Shaping a minibinder against a MobQ family relaxase

The target was a MobQ family relaxase from Alphaproteobacteria, possibly a single domain of it. The site took in strands, neighbouring helices and the loops around them. Every structure and binding outcome here was computed, and none came from measurement.

The target sequence: MASFHLAVKTVGRSAGRSATAAAAYRAGVEIADERTGIVHDYTRKQGIEHREIVAPADAPEWARDRSALWNAAEQAETRKNSTVAREYEIALPAELSADERRALTLTFAREISERHGVAVDVAIHAPGRQGDQRNHHAHLLTTTRRIGAEGLGEKSRELDQKTSGEVERWRG

The 66-residue starting binder: QIREWFESFQEAFANLSEEGPSEEDFELFFTFFEVFFKHFGGFDEEEVRKFFKEARRFFLSKFRKR

This is the structural model for those sequences.
Amino acid sequence: MASFHLAVKTVGRSAGRSATAAAAYRAGVEIADERTGIVHDYTRKQGIEHREIVAPADAPEWARDRSALWNAAEQAETRKNSTVAREYEIALPAELSADERRALTLTFAREISERHGVAVDVAIHAPGRQGDQRNHHAHLLTTTRRIGAEGLGEKSRELDQKTSGEVERWRG
Amino acid sequence: QIREWFESFQEAFANLSEEGPSEEDFELFFTFFEVFFKHFGGFDEEEVRKFFKEARRFFLSKFRKR
Repeated sequence: MASFHLAVKTVGRSAGRSATAAAAYRAGVEIADERTGIVHDYTRKQGIEHREIVAPADAPEWARDRSALWNAAEQAETRKNSTVAREYEIALPAELSADERRALTLTFAREISERHGVAVDVAIHAPGRQGDQRNHHAHLLTTTRRIGAEGLGEKSRELDQKTSGEVERWRG
Repeated sequence: QIREWFESFQEAFANLSEEGPSEEDFELFFTFFEVFFKHFGGFDEEEVRKFFKEARRFFLSKFRKR
């Protein structure tokens, strides 16, 4: 039975979490967190089919550098309970090809980026070895601040909300 | 199949709890499905229309007084 999954999560600073860790894990890369001094190294992670950052046309070039983007996003927040990122996780139909998964996911990421003026860090994951082996998942990690020519700016009210949740079919 | 995936989403959406995604999260979910149906044909137009009608009805009922 194919599993459907659609989730929204917030990435805040509470409980020792960070957007640099979240981004490093989703993309399977290394990010040194400049604020904490912790190096998040997930370069041994397997199953990363695609990774790409989408940002508004007037965003600076560094917005598409994953380490620079998420360190800037962490540094822009001053409160210990700030929401630094919002994540959308979507199970993709098993019939899609890699090109189709990329096209669908990137088009969706561009819609988010254009609508809210934010950067969107995309990672497409292959199915795990256990459980849902038929579905790829798309992870879209958005900044909660708009980004333009001068870097990160004001909070997006819509993306800065604390709410989270998921829509999924019961597997039985 | 995409049709099984589509039908399972319709069922999950109909059973969605009152807690969870914000109004904008749902508008983004609608955007995702609009992008999806633009990329993939072969769905009965009436089935797609019914999906968006039901999704919109749920959206209005959830956020009407909130």

The binder's first helix lay over target F4 and L6. Its second ran from target R86 and Y88 past I90, F108 and L104 toward L96. Replacements always refer to the binder.

We began with S8Q in the first helix and E24T and F36Y in the second. Once these were adopted, the binder was predicted to bind more tightly. Y36 kept the ring's contacts with target P93 and L104 and added a hydrogen bond to E95. That may have helped offset T24 giving up a salt bridge to target R115, while Q8 stayed against target R169. This design became the current lead.

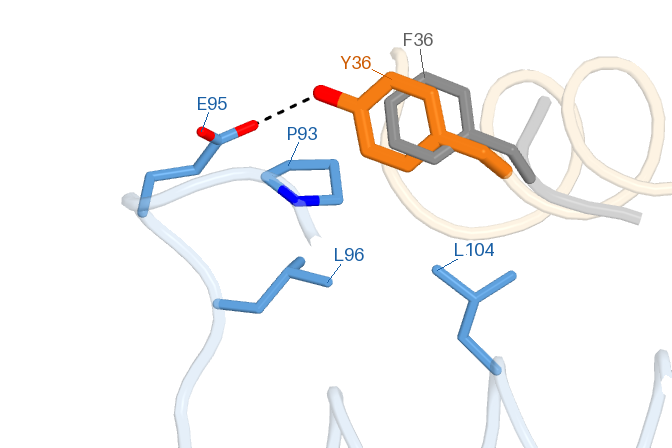
F36Y beside target P93, E95 and L104, with the old side chain gray, the new one orange and the target blue. In every panel, a dashed line is a polar contact in that particular model; the discussion ignores those that don't recur across predictions.

With the current lead as the baseline, F9Y, P21L, D25Q and F32R sharply lowered predicted affinity. No reliable pose emerged. F32 had nestled among target I90, L92, L104 and F108, an unlikely home for a charge, and glutamine could not keep D25's salt bridge to target R86.

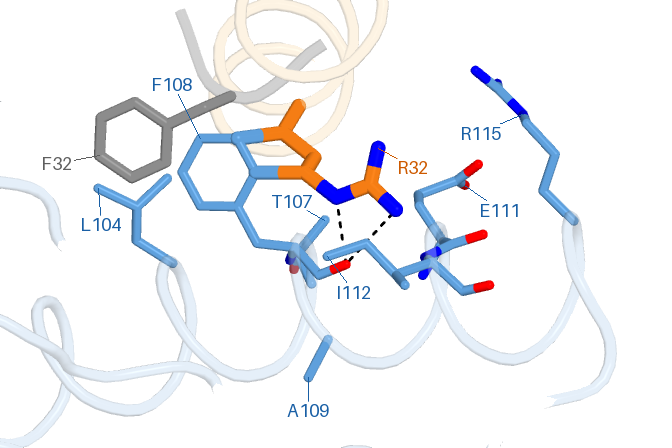
F32R with target L104, F108 and E111.

What F9A, D25E, L28F and T31P did to modelled binding was weaken it greatly. The binder could not be placed with confidence. Proline probably disrupted the second helix where T31 had hydrogen-bonded to target R115, and alanine removed a ring from target F4 and L6.

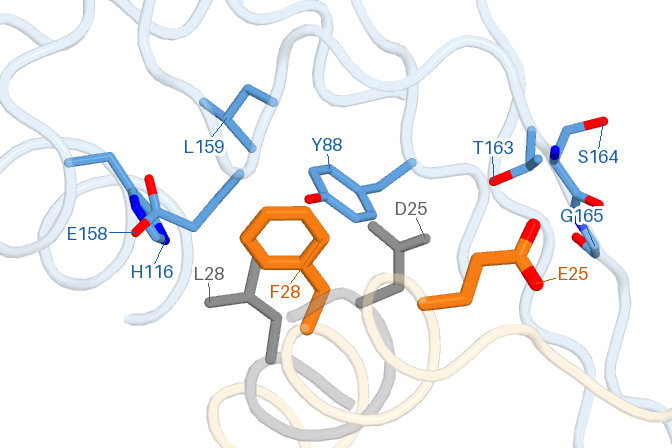
L28F and D25E with target Y88, H116 and L159.

When the binder carried Q8F, T31S, F32P and F40Y, its expected affinity fell steeply. The pose was again uncertain. Proline both removed the ring facing target I90 and F108 and put a helix breaker mid-helix, making it the likeliest culprit.

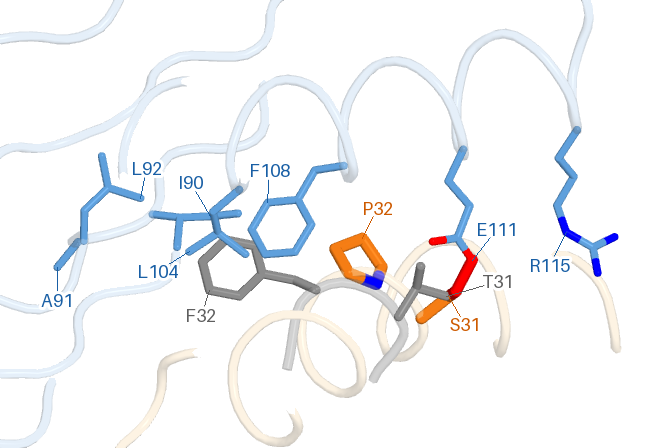
F32P and T31S with target I90, F108 and R115.

With G20Y, T24K and F33I engineered in, the target was predicted to find the binder a far looser partner. There was no dependable pose to explain why. Tyrosine may have strained the loop at G20, or isoleucine may have covered target F4 and L6 less well than F33.

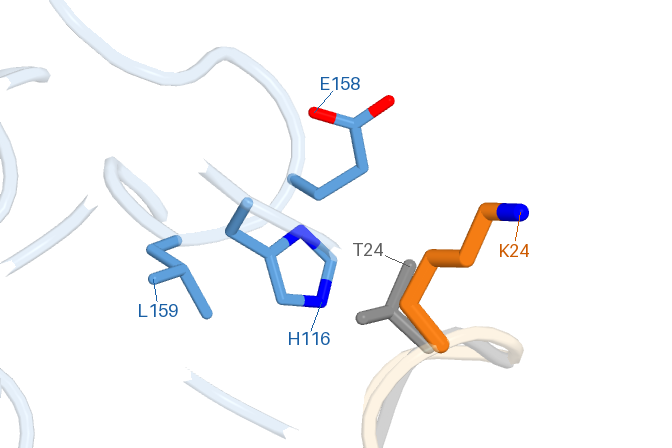
T24K with target H116, E158 and L159.

By the model's reckoning, the design with F9Y, L28Y and F32Q was a much weaker binder than the current lead. It found no convincing pose. All three replacements brought polar groups to nonpolar contacts, including L28's seat among target Y88, F108 and I112.

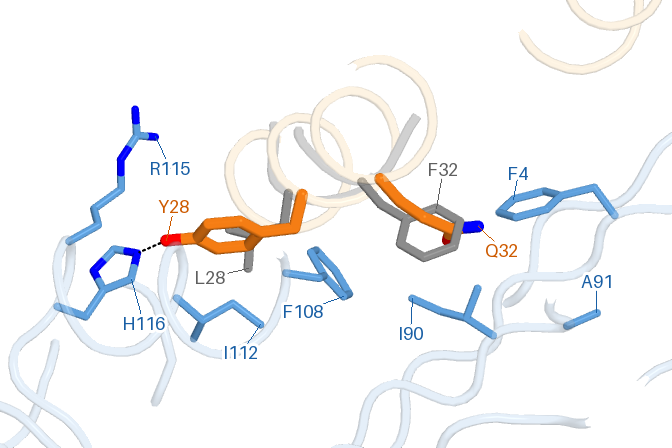
L28Y and F32Q with target I90, F108 and I112.

Once N15S, E19Q and G41R were adopted, the binder was predicted to hold the target more tightly. At the end of the first helix, E19 had only grazed target T163 and S164, whereas Q19 hydrogen-bonded to the backbone of target L6 and V8. An amide can both donate and accept such bonds, which suits a strand edge. Binder A12 and F13 also reached target L6. S15 made no steady contact, and R41 brushed target E95. This became the current lead.

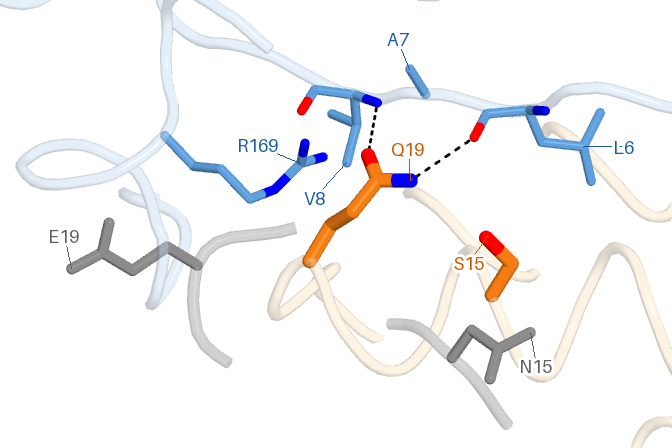
E19Q and N15S with target L6, A7 and V8.

Against that baseline, D25N, E27R, V35A and F40H lowered computed affinity a great deal. N25 lost the salt bridge to target R86 and the hydrogen bond to Y88, A35 let go of target L104, and H40 retained only target L96. The pose shifted, and R27 paired with target E166 but sat near the like charge of R115.

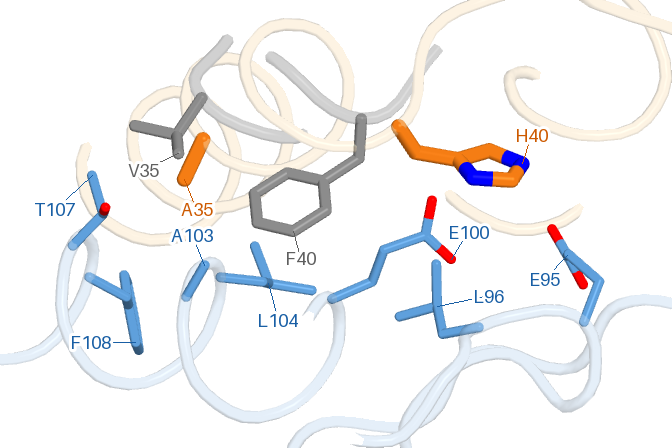
F40H and V35A with target L96, L104 and T107.

The effect of L16N, Q19F, L28Y and F32D was to weaken predicted binding severely. No trustworthy pose remained. Aspartate offered a charge to F32's oily pocket, and phenylalanine could not reproduce Q19's side-chain hydrogen bonds.

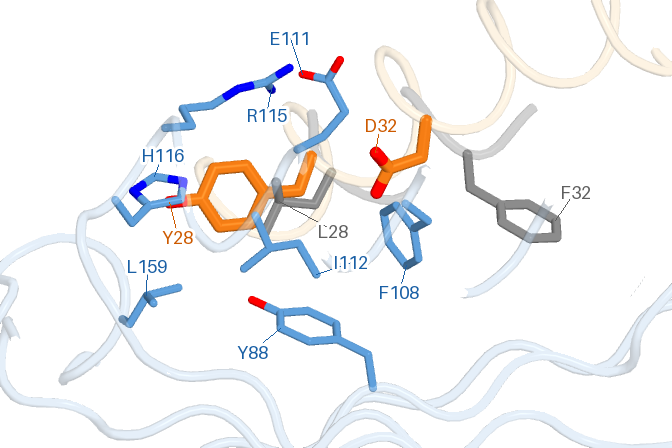
L28Y and F32D with target Y88, F108 and I112.

When the binder carried L28I, T31I, V35I and F37L, all in the second helix, its expected affinity rose. I28 stayed against target Y88, F108 and I112, and both I31 and I35 gained contact with F108. Fuller nonpolar cover of that ring plausibly outweighed the loss of T31's hydrogen bond to target R115. L37 made no steady contact. These replacements joined the current lead.

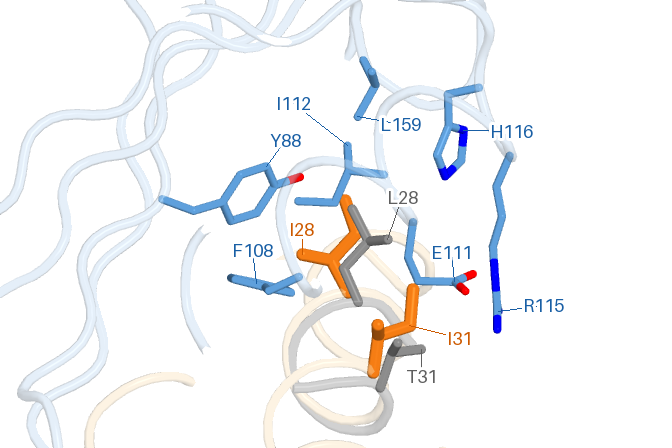
L28I and T31I with target F108, E111 and R115.

With F13L, Q19L, F29Y and Y36I built in, the target met a looser partner in the prediction. Y29 gained hydrogen bonds to the backbone of target A7 and E89, and L13 still touched target L6. But the pose moved, L19 lost its bonds to the strand, and I36 lost target E95 and L104.

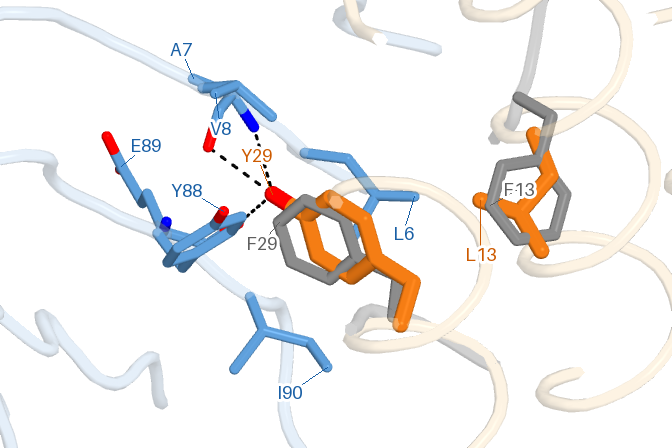
F29Y and F13L with target L6, A7 and E89.

The model reckoned the design with F9M, Q19V and F33N far weaker than the current lead. M9 still met target F4, but neither V19 nor N33 held a steady contact. The binder shifted, and its A12 and F13 came off target L6, suggesting that the grip on the strand had loosened.

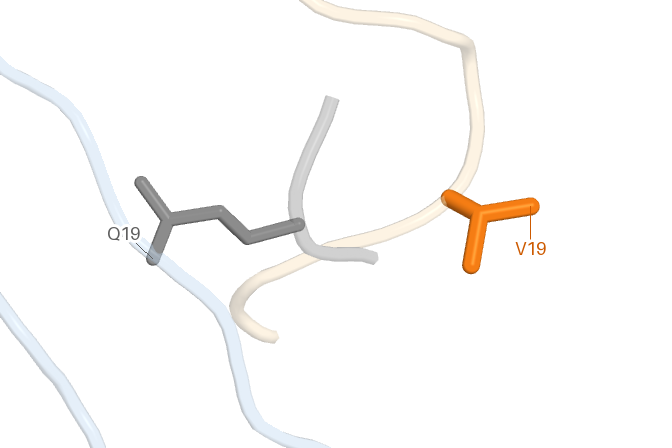
Q19V, with no target residue near enough to be drawn.

Once I28L, F32Y, F33M and R41M were adopted, modelled binding was much looser. L28 kept the same neighbours. In a shifted pose, Y32 hydrogen-bonded to the backbone of target A91 but left L92, and M33 lost target F4 and I90. M41 gave up the salt bridge that R41 had by then formed with target E95.

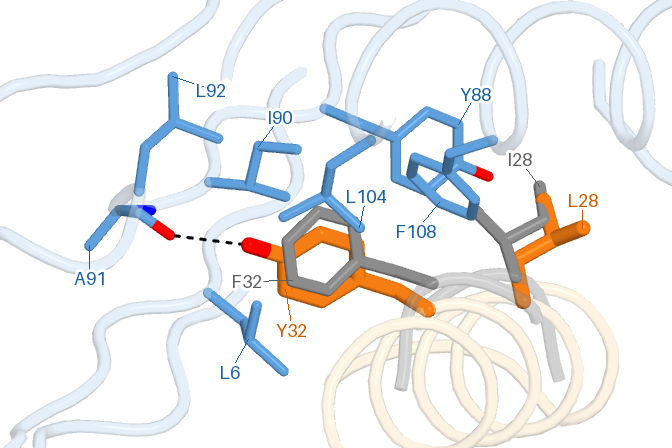
F32Y and I28L with target I90, A91 and F108.

Relative to the current lead, Q8Y, F13Q, T24Y and I28M cut predicted affinity sharply. Y24 gained a hydrogen bond to target H116, Y8 met target M1, and M28 kept its neighbours. However, polar Q13 left target L6, and as the pose moved, Q19 lost its bond to that residue, which may have mattered more.

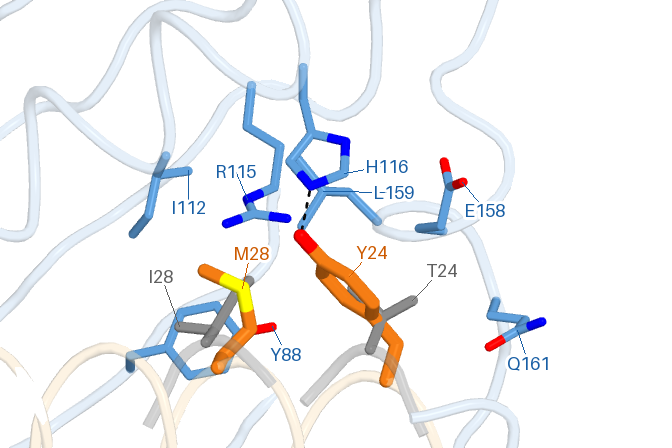
T24Y and I28M with target Y88, H116 and E158.

What W5L, F9W, A12L and Q19I did to computed binding was weaken it greatly. W9 kept target F4 and L12 added target V167, but L5 lost F4. I19 traded its hydrogen bonds for contact with target G165, and binder L16 left target L6 and V8. The first helix seemed to have lost its anchor.

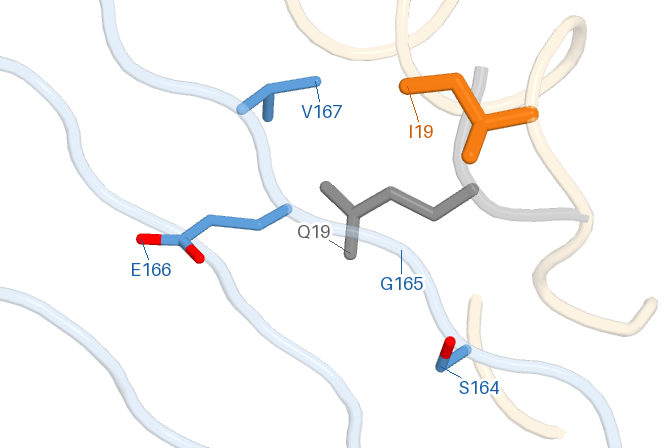
Q19I with target S164, G165 and E166.

When the binder carried L16Y, I31N and F40V, its expected affinity dropped a long way. The bulkier Y16 lay on target E166 and V167 instead of L6 and V8. Polar N31 lost target F108, and V40, apparently too short for the patch around target L104, only skimmed L96.

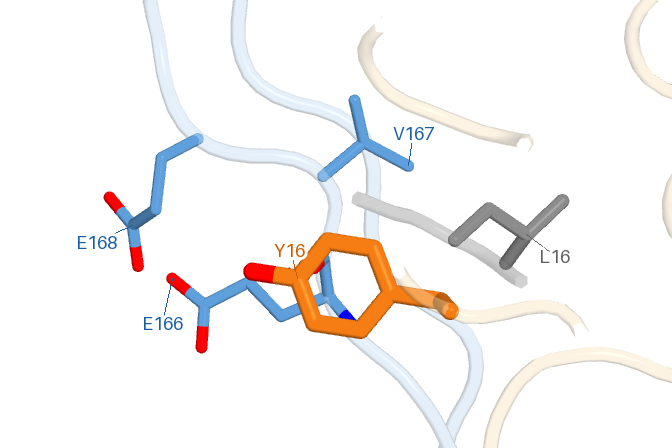
L16Y with target E166, V167 and E168.

With E11R, F29W, F32H and Y36H introduced, the binder was predicted to be a far looser partner. Its placement was uncertain. Histidine probably suited F32's hydrophobic pocket poorly, and tryptophan may have crowded F29's space among target L6, Y88 and I90.

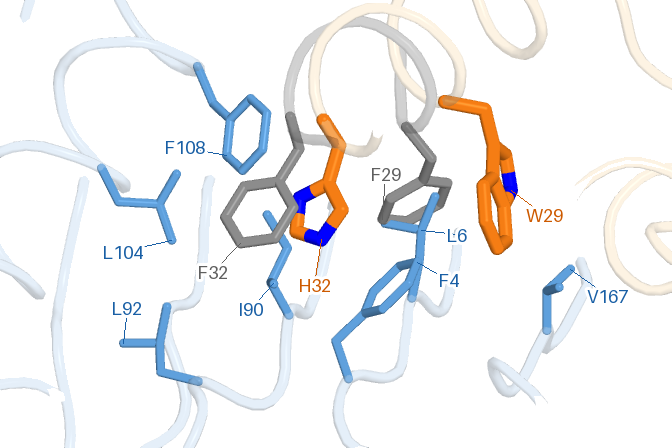
F32H and F29W with target L6, I90 and F108.

By the model's estimate, the design with E11A, Q19M and F40L was weaker than the current lead. E11 had scarcely met the target, and L40 kept most of F40's neighbours, losing target A103. M19 still touched target A7 but lacked the backbone hydrogen bonds, a plausible cause.

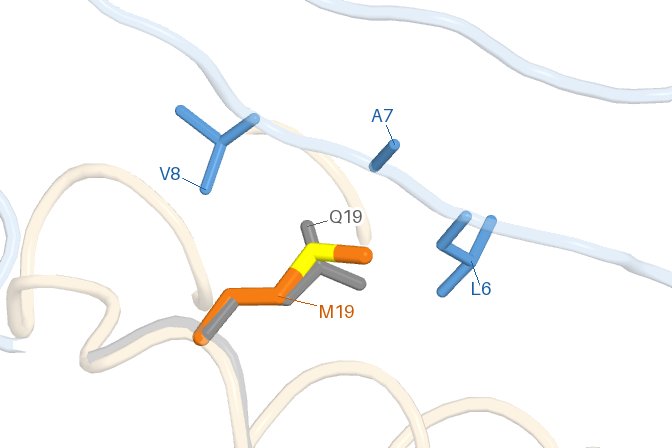
Q19M with target L6, A7 and V8.

Once A12L, D25E and F32L were adopted, predicted binding was much looser. No credible pose was found, although the changes looked conservative. Leucine may have underfilled F32's pocket or crowded target F4 and L6 at position 12, and the longer glutamate may have fitted target R86 and Y88 poorly.

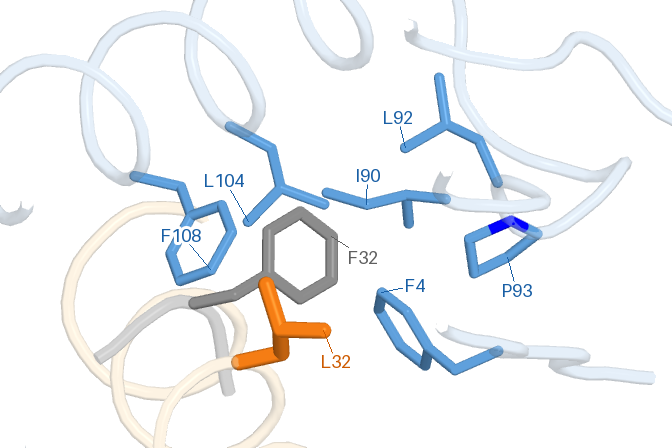
F32L with target I90, L92 and F108.

The best design overall therefore carried S8Q, N15S, E19Q, E24T, L28I, T31I, V35I, F36Y, F37L and G41R. It was predicted to bind far better than the start, with a confidently modelled interface.

Its sequence: QIREWFEQFQEAFASLSEQGPSETDFEIFFIFFEIYLKHFRGFDEEEVRKFFKEARRFFLSKFRKR

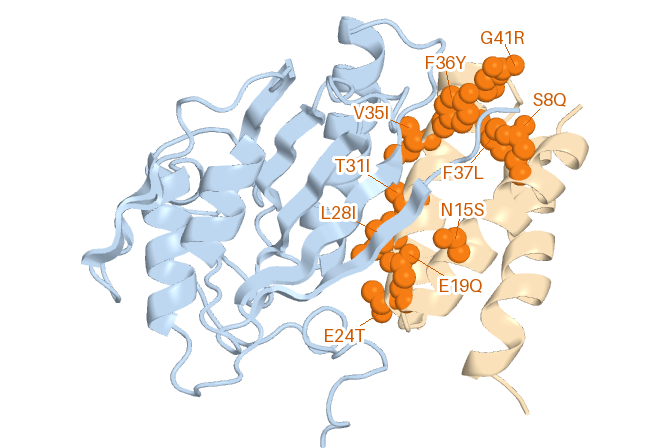
The final complex, with the target pale blue, the binder pale orange and side chains that differ from the start as orange spheres.

So what did this target want? Replacements always came in groups, so each preference is an inference. The predictions favored a hydrophobic second helix, with F32 among target I90, L92, L104 and F108, and isoleucines at 28, 31 and 35 around F108. Binder F29 and F33 covered target L6 and I90, and F40 filled the patch by target L96. On the first helix, W5, F9, A12, F13 and L16 gave nonpolar cover to target F4, L6 and V8.

Around that core, the predictions favored well-placed polar groups: Q19 for the backbone of target L6 and V8, D25 for target R86 and Y88, and Y36 and R41 for target E95. They disfavored nonpolar residues at 19, prolines in the second helix, and polar or much smaller side chains in the core. Above all, they favored keeping F32 and D25, since every design that replaced either was predicted to bind far more weakly.